Varying a nanobody against a bacterial YbjN domain protein

The target was a YbjN domain-containing protein from bacteria. Its site was a mostly helical surface, bordered by a strand and loops, where leucines, tyrosines and glycines lay alongside acidic side chains.

Target sequence: MNRCTSELLESFLADYGWAFRREGDGMWKTGFRGEEQIFPLSIIMTETWISFVVQPFVDLSIDWDSWPEISRLLLELNSRATMAKFSITPEGRIELSIEVLNAAFTYESFSLTMGLLGYYADSYYDEILSDLDLIGYRYSESLNLMT

Starting nanobody sequence: QVQLVESGGGLVQPGGSLRLSCVASGFSGDSFAFHDFGWFRQAPGKEREGLSRIDGLGGGSTSYSDSVKGRFTISRDNAKNTVYLQMNSLKPEDTAVYYCARIKPRVFTGSEKYYWGQGTQVTVSS

The predicted pose of the binder on its target:
């Protein structure tokens, strides 16, 4: 059983050329630049899975009333995506993620995963923003004023 | 942030050959390999014409317009973030500004969005 260690994952990040911050056992924070946005990326490693999560994908919290339209869009995008998925958290945040098996994880699969996340982020970000704008979604001032 | 820079244009005699290059920069990580690219051209007073396309996720599949099929070859070198157009058997009718494009699919419209380079002039005359 060949499990990825924290040291091996960190060597992959270093060889890939990305700065990162370790955030406790089994979690790393990094990010990548898209066309007009920095996408924050969390890497979460368990005994079985390594999860690569762009969180948040959009710096907005989606109101419950907007979930039906956005969910339809995200499901359509997911039907076209290889390995990657969009989701909405209970807090109304859109995420983009890939999960891979820990036991078979290589630099090639690491590089593929990072490339796919970048590709889908670059390909779909503006379409998701455009759909939000079409349904009249606005930044909630309560998010900026919440205590 | 993504930039496409074409080169390799110039003056060539009919029947000659040219190789165009398109160097892309600004892609996150190794994502260049997953993007689709195409070559287009525009002669003075005419609409921009699609010539060739190379897929990324589709395994590098290529397609060509009838006007260039058999004479032009698109290829890519993912290690150099570069797309090529080999142009053989050039004709005066091939005189145009040639553009590299990144092709981004659209979900709802069915039409594609193109992100253009600045172009390189190709002139075929004796």
């Amino acid at each position: 059983m060949n499990r990825c260690t924290s040291e091996l994952l960190e060597s992959f990040l270093a060889d890939y050329g990305w700065a990162f911050r370790r955030e406790g056992d089994g979690m790393w924070k990094t990010g990548f630049r898209g066309e007009e946005q920095i996408f924050p990326l969390s890497i979460i490693m368990t005994e079985t899975w390594i999860s690569f999560v762009v969180q948040p994908f959009v710096d907005l919290s989606i109101d419950w009333d907007s979930w039906p339209e956005i969910s339809r869009l995200l499901l359509e995008l997911n039907s076209r995506a290889t390995m990657a998925k969009f989701s909405i958290t209970p807090e109304g945040r859109i995420e983009l993620s890939i999960e891979v098996l820990n036991a078979a994880f290589t630099y090639e699969s690491f590089s593929l995963t990072m490339g796919l996340l970048g590709y889908y982020a670059d390909s779909y970000y503006d379409e998701i923003l455009s759909d939000l704008d079409l349904i009249g979604y606005r930044y909630s001032e309560s998010l900026n004023l919440m205590t | 942030q993504v930039q496409l820079v074409e080169s390799g244009g110039g003056l060539v005699q009919p029947g000659g050959s040219l190789r165009l290059s398109c160097v892309a920069s600004g892609f996150s990580g190794d994502s260049f390999a997953f993007h689709d690219f195409g070559w287009f051209r525009q002669a003075p007073g005419k609409e921009r014409e699609g010539l060739s396309r190379i897929d990324g996720l589709g395994g590098g599949s290529t397609s060509y317009s009838d006007s260039v099929k058999g004479r032009f070859t698109i290829s890519r070198d993912n290690a150099k973030n570069t797309v090529y157009l080999q142009m053989n058997s050039l004709k005066p009718e091939d005189t145009a500004v040639y553009y590299c494009a990144r092709i981004k699919p659209r979900v709802f419209t069915g039409s594609e969005k193109y992100y253009w380079g600045q172009g390189t002039q190709v002139t075929v005359s004796s």

Every structure and outcome here was computed, and none was tested in the laboratory. Residues are numbered sequentially along each chain, without an antibody numbering scheme.

The starting nanobody used all three binding loops. CDR1 and CDR2 gathered around the target's Tyr119, while CDR3 met acidic residues and a leucine patch. Each round altered the working design, meaning the best design so far, and was judged against it.

Round 1 put aspartate in place of Lys104 and arginine in place of Phe108, both in CDR3, which was predicted to render the binder less potent. Lys104 had formed a salt bridge with the target's Asp126, and Phe108 had rested on its Leu73. The variant could not be placed reliably and was dropped. An aspartate facing Asp126 might be repelled, though either change could have been responsible.

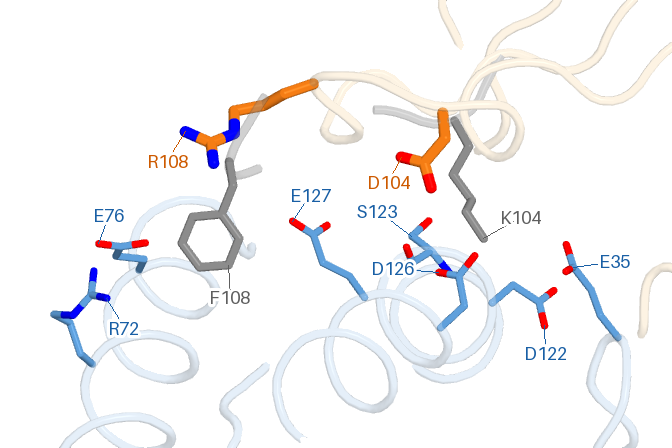
Aspartate in place of Lys104 and arginine in place of Phe108, laid onto the earlier pose near target Asp122, Asp126 and Glu127, with old side chains gray, new ones orange and target residues blue. These views use one predicted model apiece and draw its polar contacts as dashes; the text follows the consensus of the predictions, so the two can differ.

In round 2, with leucine in place of both Ser31 in CDR1 and Lys104, the binder was predicted to hold more loosely. Ser31 had sat against the target's Gly115 and Tyr119, and no dependable pose emerged afterward. Leucine may have crowded that spot, and at 104 it could not form a salt bridge. The starting design stayed.

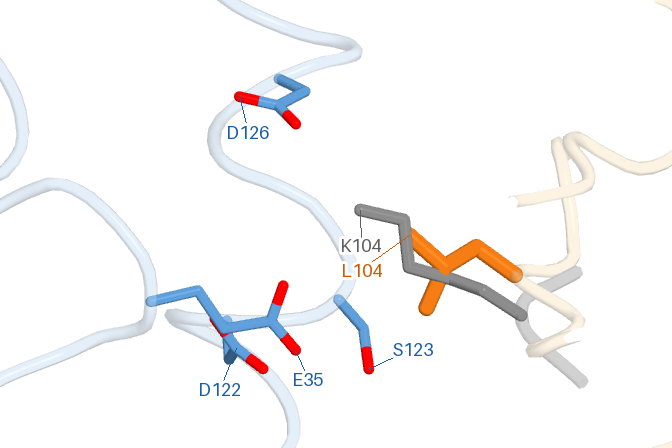
Leucine in place of Lys104, near target Asp122, Ser123 and Asp126.

Round 3 tried phenylalanine in place of Asp30 in CDR1, and the prediction suggested far better binding. The aspartate had touched the target's Tyr16, bonded to it through the backbone and hydrogen-bonded to its Ser111. Phenylalanine simply lay against both. The binder also lost Ser28's bond to the target's Arg33 backbone and Phe34's contact with its Leu112. Burying a charge means stripping away its water, so removing the aspartate may have outweighed these losses. This became the working design.

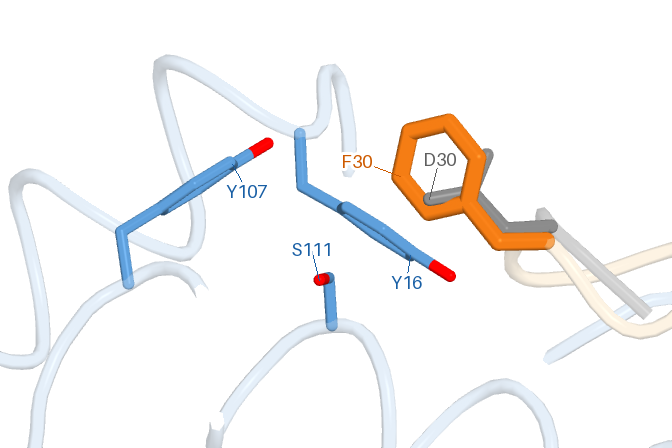
Phenylalanine in place of Asp30, near target Tyr16, Tyr107 and Ser111.

Round 4, with isoleucine in place of both Ser31 and CDR3's Val107, left the binder far less potent in the prediction. Ser31 had lain against the target's Gly115, Gly118 and Tyr119, and Val107 against its Leu77, Arg80 and Glu127. The variant had no trustworthy pose and was discarded. Glycines let a partner approach a helix closely, so extra bulk at 31 may not have fitted, but the changes were not separated.

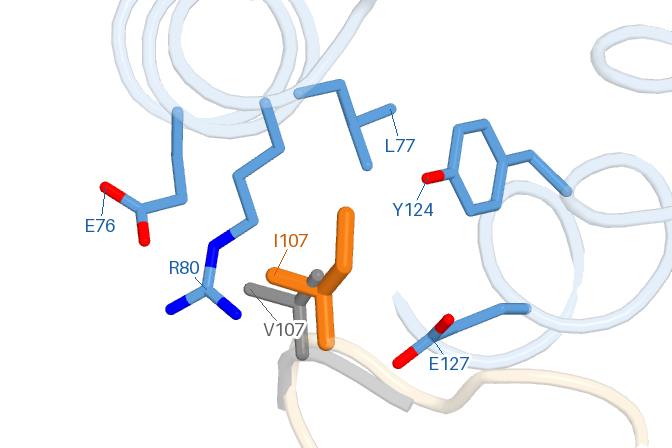
Isoleucine in place of Val107, near target Leu77, Arg80 and Glu127.

Once round 5 put glutamate in place of Thr109 in CDR3, the binder was expected to bind far more loosely. Thr109 had made no lasting contact and the variant's placement was uncertain, so contacts did not explain the result. Repulsion from the target's nearby Glu127 was one possibility. Threonine was kept.

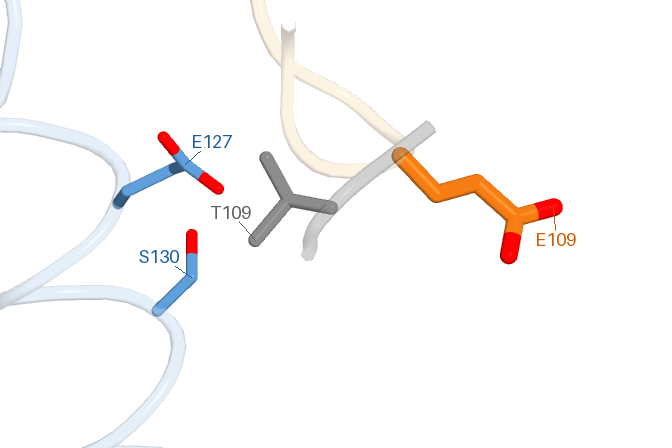
Glutamate in place of Thr109, laid onto the earlier pose near target Glu127 and Ser130.

Round 6 combined leucine in place of Phe34 in CDR1 with valine in place of Leu57 in CDR2, and modelling suggested poorer binding. Position 34 still met the target's Gly115 and Leu116 but lost Tyr119, while position 57 kept Tyr119 but lost Tyr120. The binder's Ser31 also slipped off that helix. Despite new contacts elsewhere, the smaller side chains seemed to cover this hydrophobic patch less well, and neither was kept.

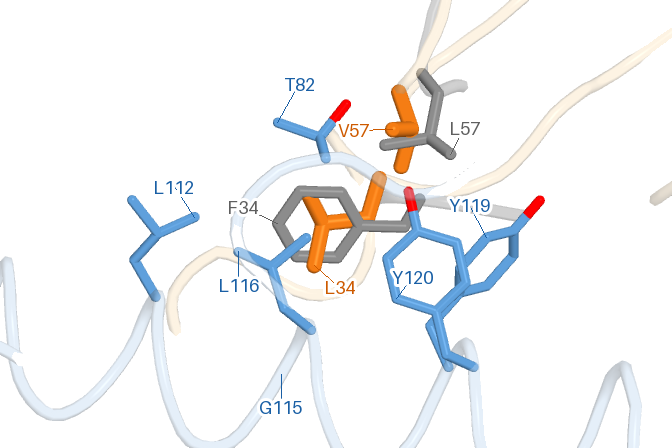
Leucine in place of Phe34 and valine in place of Leu57, near target Leu116, Tyr119 and Tyr120.

In round 7, threonine in place of Ser28 in CDR1 and aspartate in place of Gly60 in CDR2 left predicted potency about the same. Where serine had only grazed the target, threonine settled against its Phe32 and Gly118 and hydrogen-bonded to its Arg33 backbone. Position 60 made no stable contact in either form. The added contacts brought no clear benefit, and the working design stood.

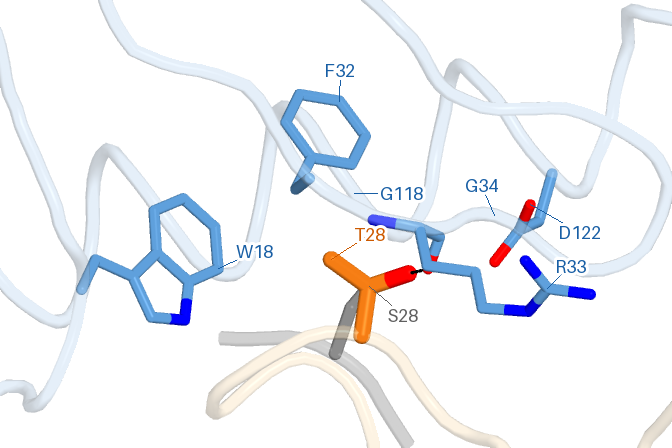
Threonine in place of Ser28, near target Phe32, Arg33 and Gly118.

With tyrosine in place of Arg102 and asparagine in place of Lys104 in round 8, the binder was predicted to bind far more loosely. These CDR3 residues had formed salt bridges with the target's Glu35 and Asp126, respectively. No reliable pose was found, plausibly because both positive charges facing this acidic region were gone. Neither change was retained.

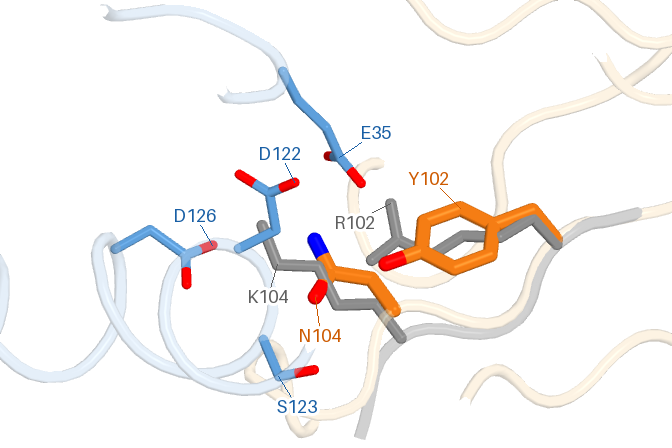
Tyrosine in place of Arg102 and asparagine in place of Lys104, laid onto the earlier pose near target Glu35 and Asp126.

Round 9 introduced aspartate in place of Gly29 in CDR1 and tyrosine in place of Leu57, and the calculation suggested essentially unchanged binding. Position 29 traded a backbone hydrogen bond to the target's Tyr16 for packing against it. The new tyrosine left the target's Tyr119 and Tyr120 and only brushed its Leu112. New hydrogen bonds from the binder's Ser28 may have compensated. The pair was not carried forward.

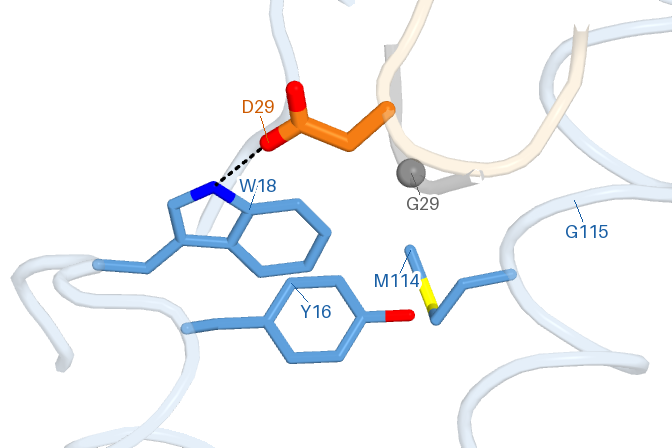
Aspartate in place of Gly29, near target Tyr16, Trp18 and Met114.

Round 10 put glycine in place of Phe30 and arginine in place of Ala33, both in CDR1, which was predicted to make the binder more potent. Glycine gave up the ring's packing and merely skimmed the target's Tyr16 and Gly115. Arginine reached the target's Leu112, whereas alanine had made no steady contact, and the binder's Ser28 gained hydrogen bonds to the target's Asp122 and Arg33 backbone. Arginine's long hydrocarbon stem can lie against a leucine, and glycine may have let the loop relax. Both entered the working design, so a ring at 30 was evidently not essential.

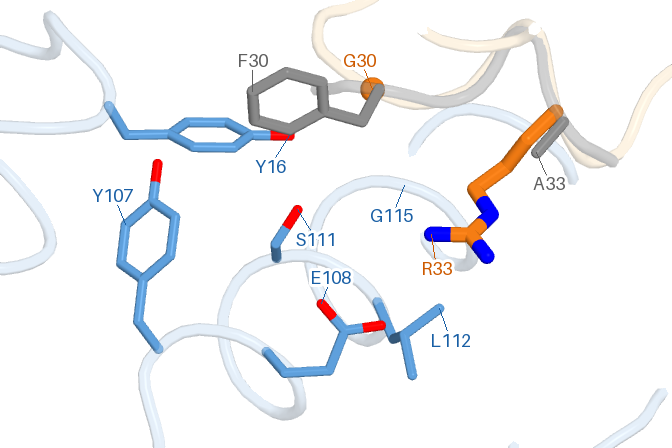
Glycine in place of Phe30 and arginine in place of Ala33, near target Tyr16, Ser111 and Leu112.

Once round 11 placed tryptophan in place of the binder's Arg33 and lysine in place of Val107, modelled binding was far looser. The arginine had leaned on the target's Leu112, and the valine had nestled among its Leu77, Arg80, Tyr124 and Glu127. The variant could not be positioned with confidence and was dropped. Lysine might suit a partly hydrophobic niche beside an arginine poorly, though tryptophan's bulk could also have mattered.

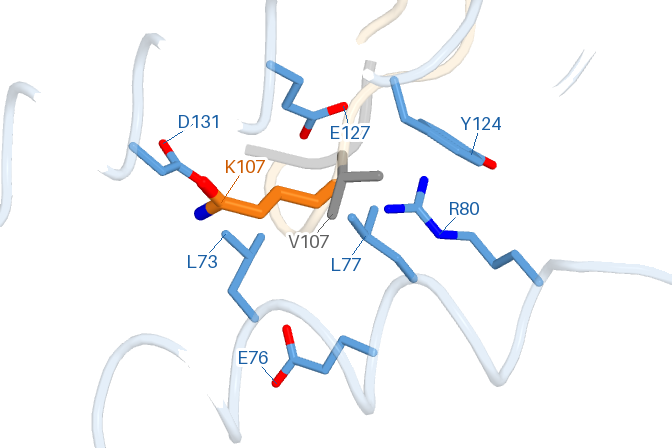
Lysine in place of Val107, near target Leu77, Arg80, Tyr124 and Glu127.

Round 12 tested leucine in place of Phe34 alone, and the prediction pointed to poorer binding. Both side chains touched the target's Gly115, Leu116 and Tyr119, so the contacts offered no explanation. A broad, flat ring may cover the helix over a glycine better than a branched chain does. Phenylalanine stayed.

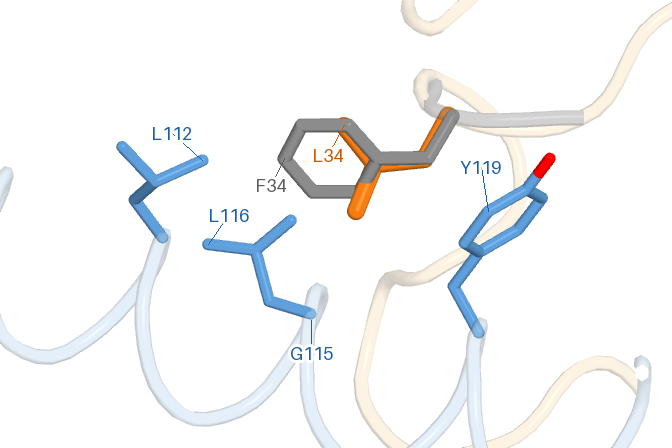
Leucine in place of Phe34, near target Gly115, Leu116 and Tyr119.

In round 13, valine in place of Gly29 and histidine in place of Phe108 rendered the binder more potent, as computed. Valine kept the backbone bond to the target's Tyr16 and added packing against it. Histidine left the target's Leu73, kept the backbone bond to Glu127, lay against Glu127 and Asp131, and hydrogen-bonded to the latter. Nearby, the binder's Arg106 gained a salt bridge with the target's Glu127, and Val107 took over the Leu73 contact. A polar ring plausibly suited this acidic edge, although neither change was tested alone. Both joined the working design.

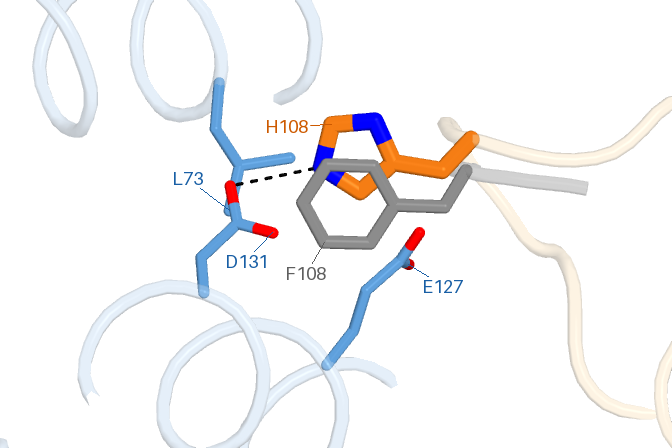
Histidine in place of Phe108, near target Leu73, Glu127 and Asp131.

With serine in place of Arg102 in round 14, the binder was predicted to bind much as before. Serine lost the salt bridge to the target's Glu35, but the binder's Lys104 switched from Asp126 to that glutamate. This rearrangement may explain why the arginine could be spared. The working design nevertheless kept it.

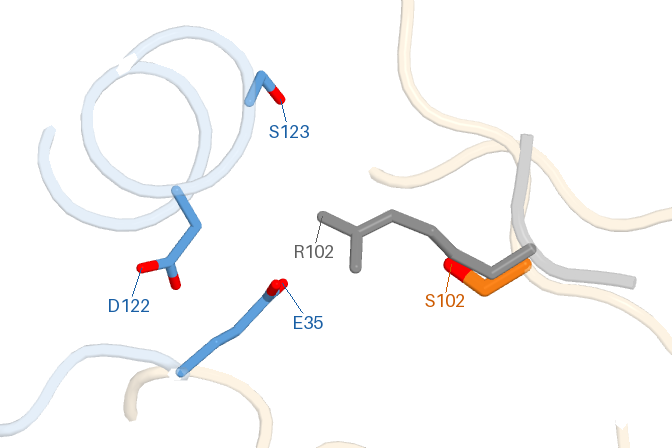
Serine in place of Arg102, near target Glu35, Asp122 and Ser123.

Modelling tyrosine in place of Lys104 in round 15 suggested poorer binding. Tyrosine still touched the target's Ser123 and hydrogen-bonded to its Glu35, but lost the salt bridge to Asp126 and the bond to the Asp122 backbone. This single change supported the inference that a positive charge mattered here, and lysine remained.

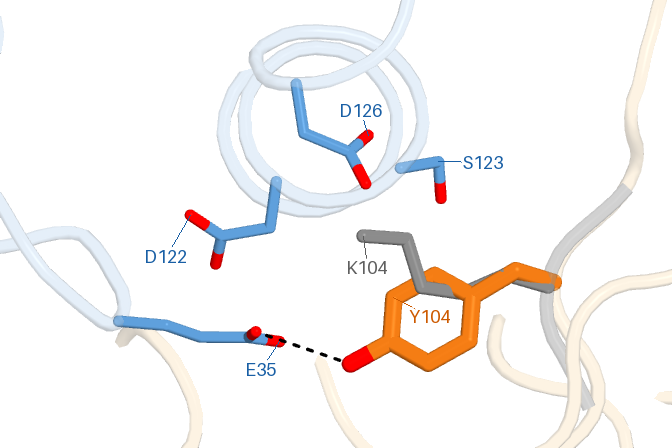
Tyrosine in place of Lys104, near target Glu35, Ser123 and Asp126.

Round 16 put threonine in place of Phe34 and tryptophan in place of Pro105 in CDR3, which was expected to leave the binder far less potent. Threonine held on to the target's Tyr119 but lost Gly115 and Leu116. Proline had rested on the target's Ser123 and Tyr124, whereas tryptophan met its Arg80, and the binder's neighbouring Lys104 and Arg106 lost hydrogen bonds. Proline stiffens a backbone, so a disturbed loop may have compounded the loss of the ring at 34. The variant was set aside.

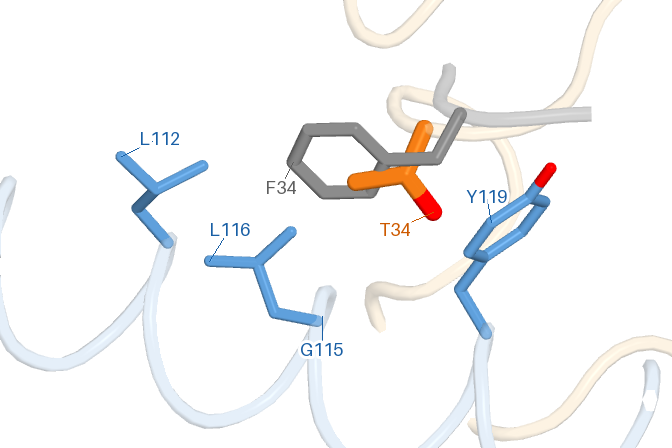
Threonine in place of Phe34, near target Gly115, Leu116 and Tyr119.

Once round 17 brought in asparagine in place of Ser28 and leucine in place of Gly30, predicted binding was looser. Position 28 left the target's Gly118 and Asp122 to hydrogen-bond with its Tyr16, against which the leucine also packed. The binder's Val29 lost its hold on that tyrosine, and its Arg33 came off the target's Leu112. Competition for Tyr16 may have rearranged CDR1 at a cost that new bonds from Ser31 did not repay. Neither change was kept.

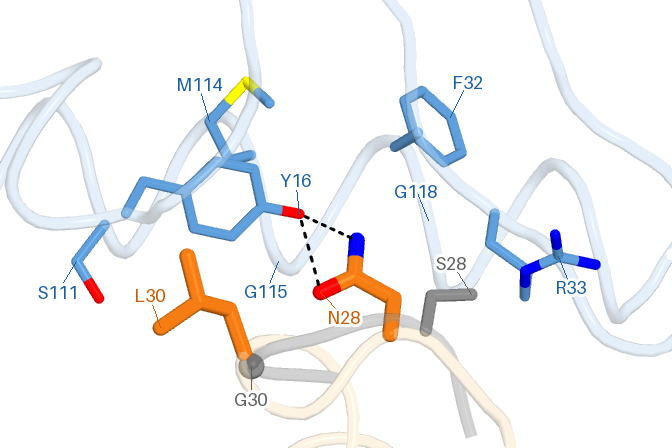
Asparagine in place of Ser28 and leucine in place of Gly30, near target Tyr16, Phe32 and Gly118.

Round 18 paired arginine in place of Leu57 with threonine in place of Val107, and the computation suggested poorer binding. Arginine preserved the packing on the target's Tyr119 and Tyr120 and added hydrogen bonds to its Thr82, Tyr120 and Arg80 backbone. Valine had fitted among the target's Leu73, Glu76, Leu77, Arg80 and Glu127, but threonine scarcely reached Glu127, and the binder's Arg106 lost contacts too. Threonine resembles valine with a hydroxyl replacing a methyl, so polarity in that niche was a plausible, though unisolated, cause. The working design stood.

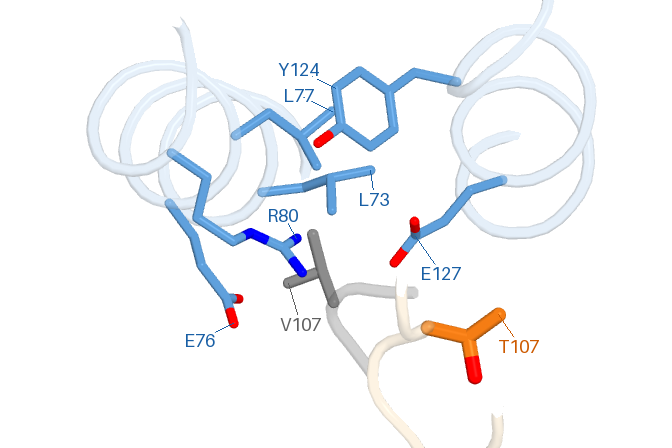
Threonine in place of Val107, near target Leu73, Leu77, Arg80 and Glu127.

The best design overall came from round 13. It carried valine in place of Gly29, glycine in place of Asp30, arginine in place of Ala33 and histidine in place of Phe108. It was predicted to bind far better than the start, with a confidently modelled interface.

Final nanobody sequence: QVQLVESGGGLVQPGGSLRLSCVASGFSVGSFRFHDFGWFRQAPGKEREGLSRIDGLGGGSTSYSDSVKGRFTISRDNAKNTVYLQMNSLKPEDTAVYYCARIKPRVHTGSEKYYWGQGTQVTVSS

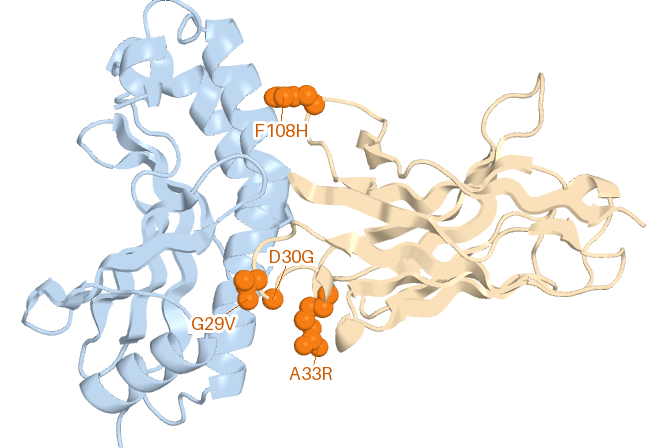
The whole final complex, with the target pale blue, the binder pale orange and side chains that differ from the start as orange spheres.

Taken together, the predictions favored a binder that covered the target's helix around Gly115 and Tyr119 with an aromatic Phe34 and a small Ser31, supported by His35 and Leu57. They favored an uncharged residue at 30, and the best combination set Val29 against the target's Tyr16 and the binder's Arg33 against its Leu112. In CDR3, they favored positive Lys104 and Arg106 facing the target's Asp126 and Glu127, a compact hydrophobic Val107 in the niche by its Leu77, and a hydrogen-bonding His108 near its Asp131, while Arg102 was dispensable. The clearest things to avoid, each tested alone, were aspartate at 30, leucine at 34, tyrosine at 104 and glutamate at 109. Paired changes also argued, less directly, against bulk at 31, tryptophan at 105, and larger or more polar side chains at 107.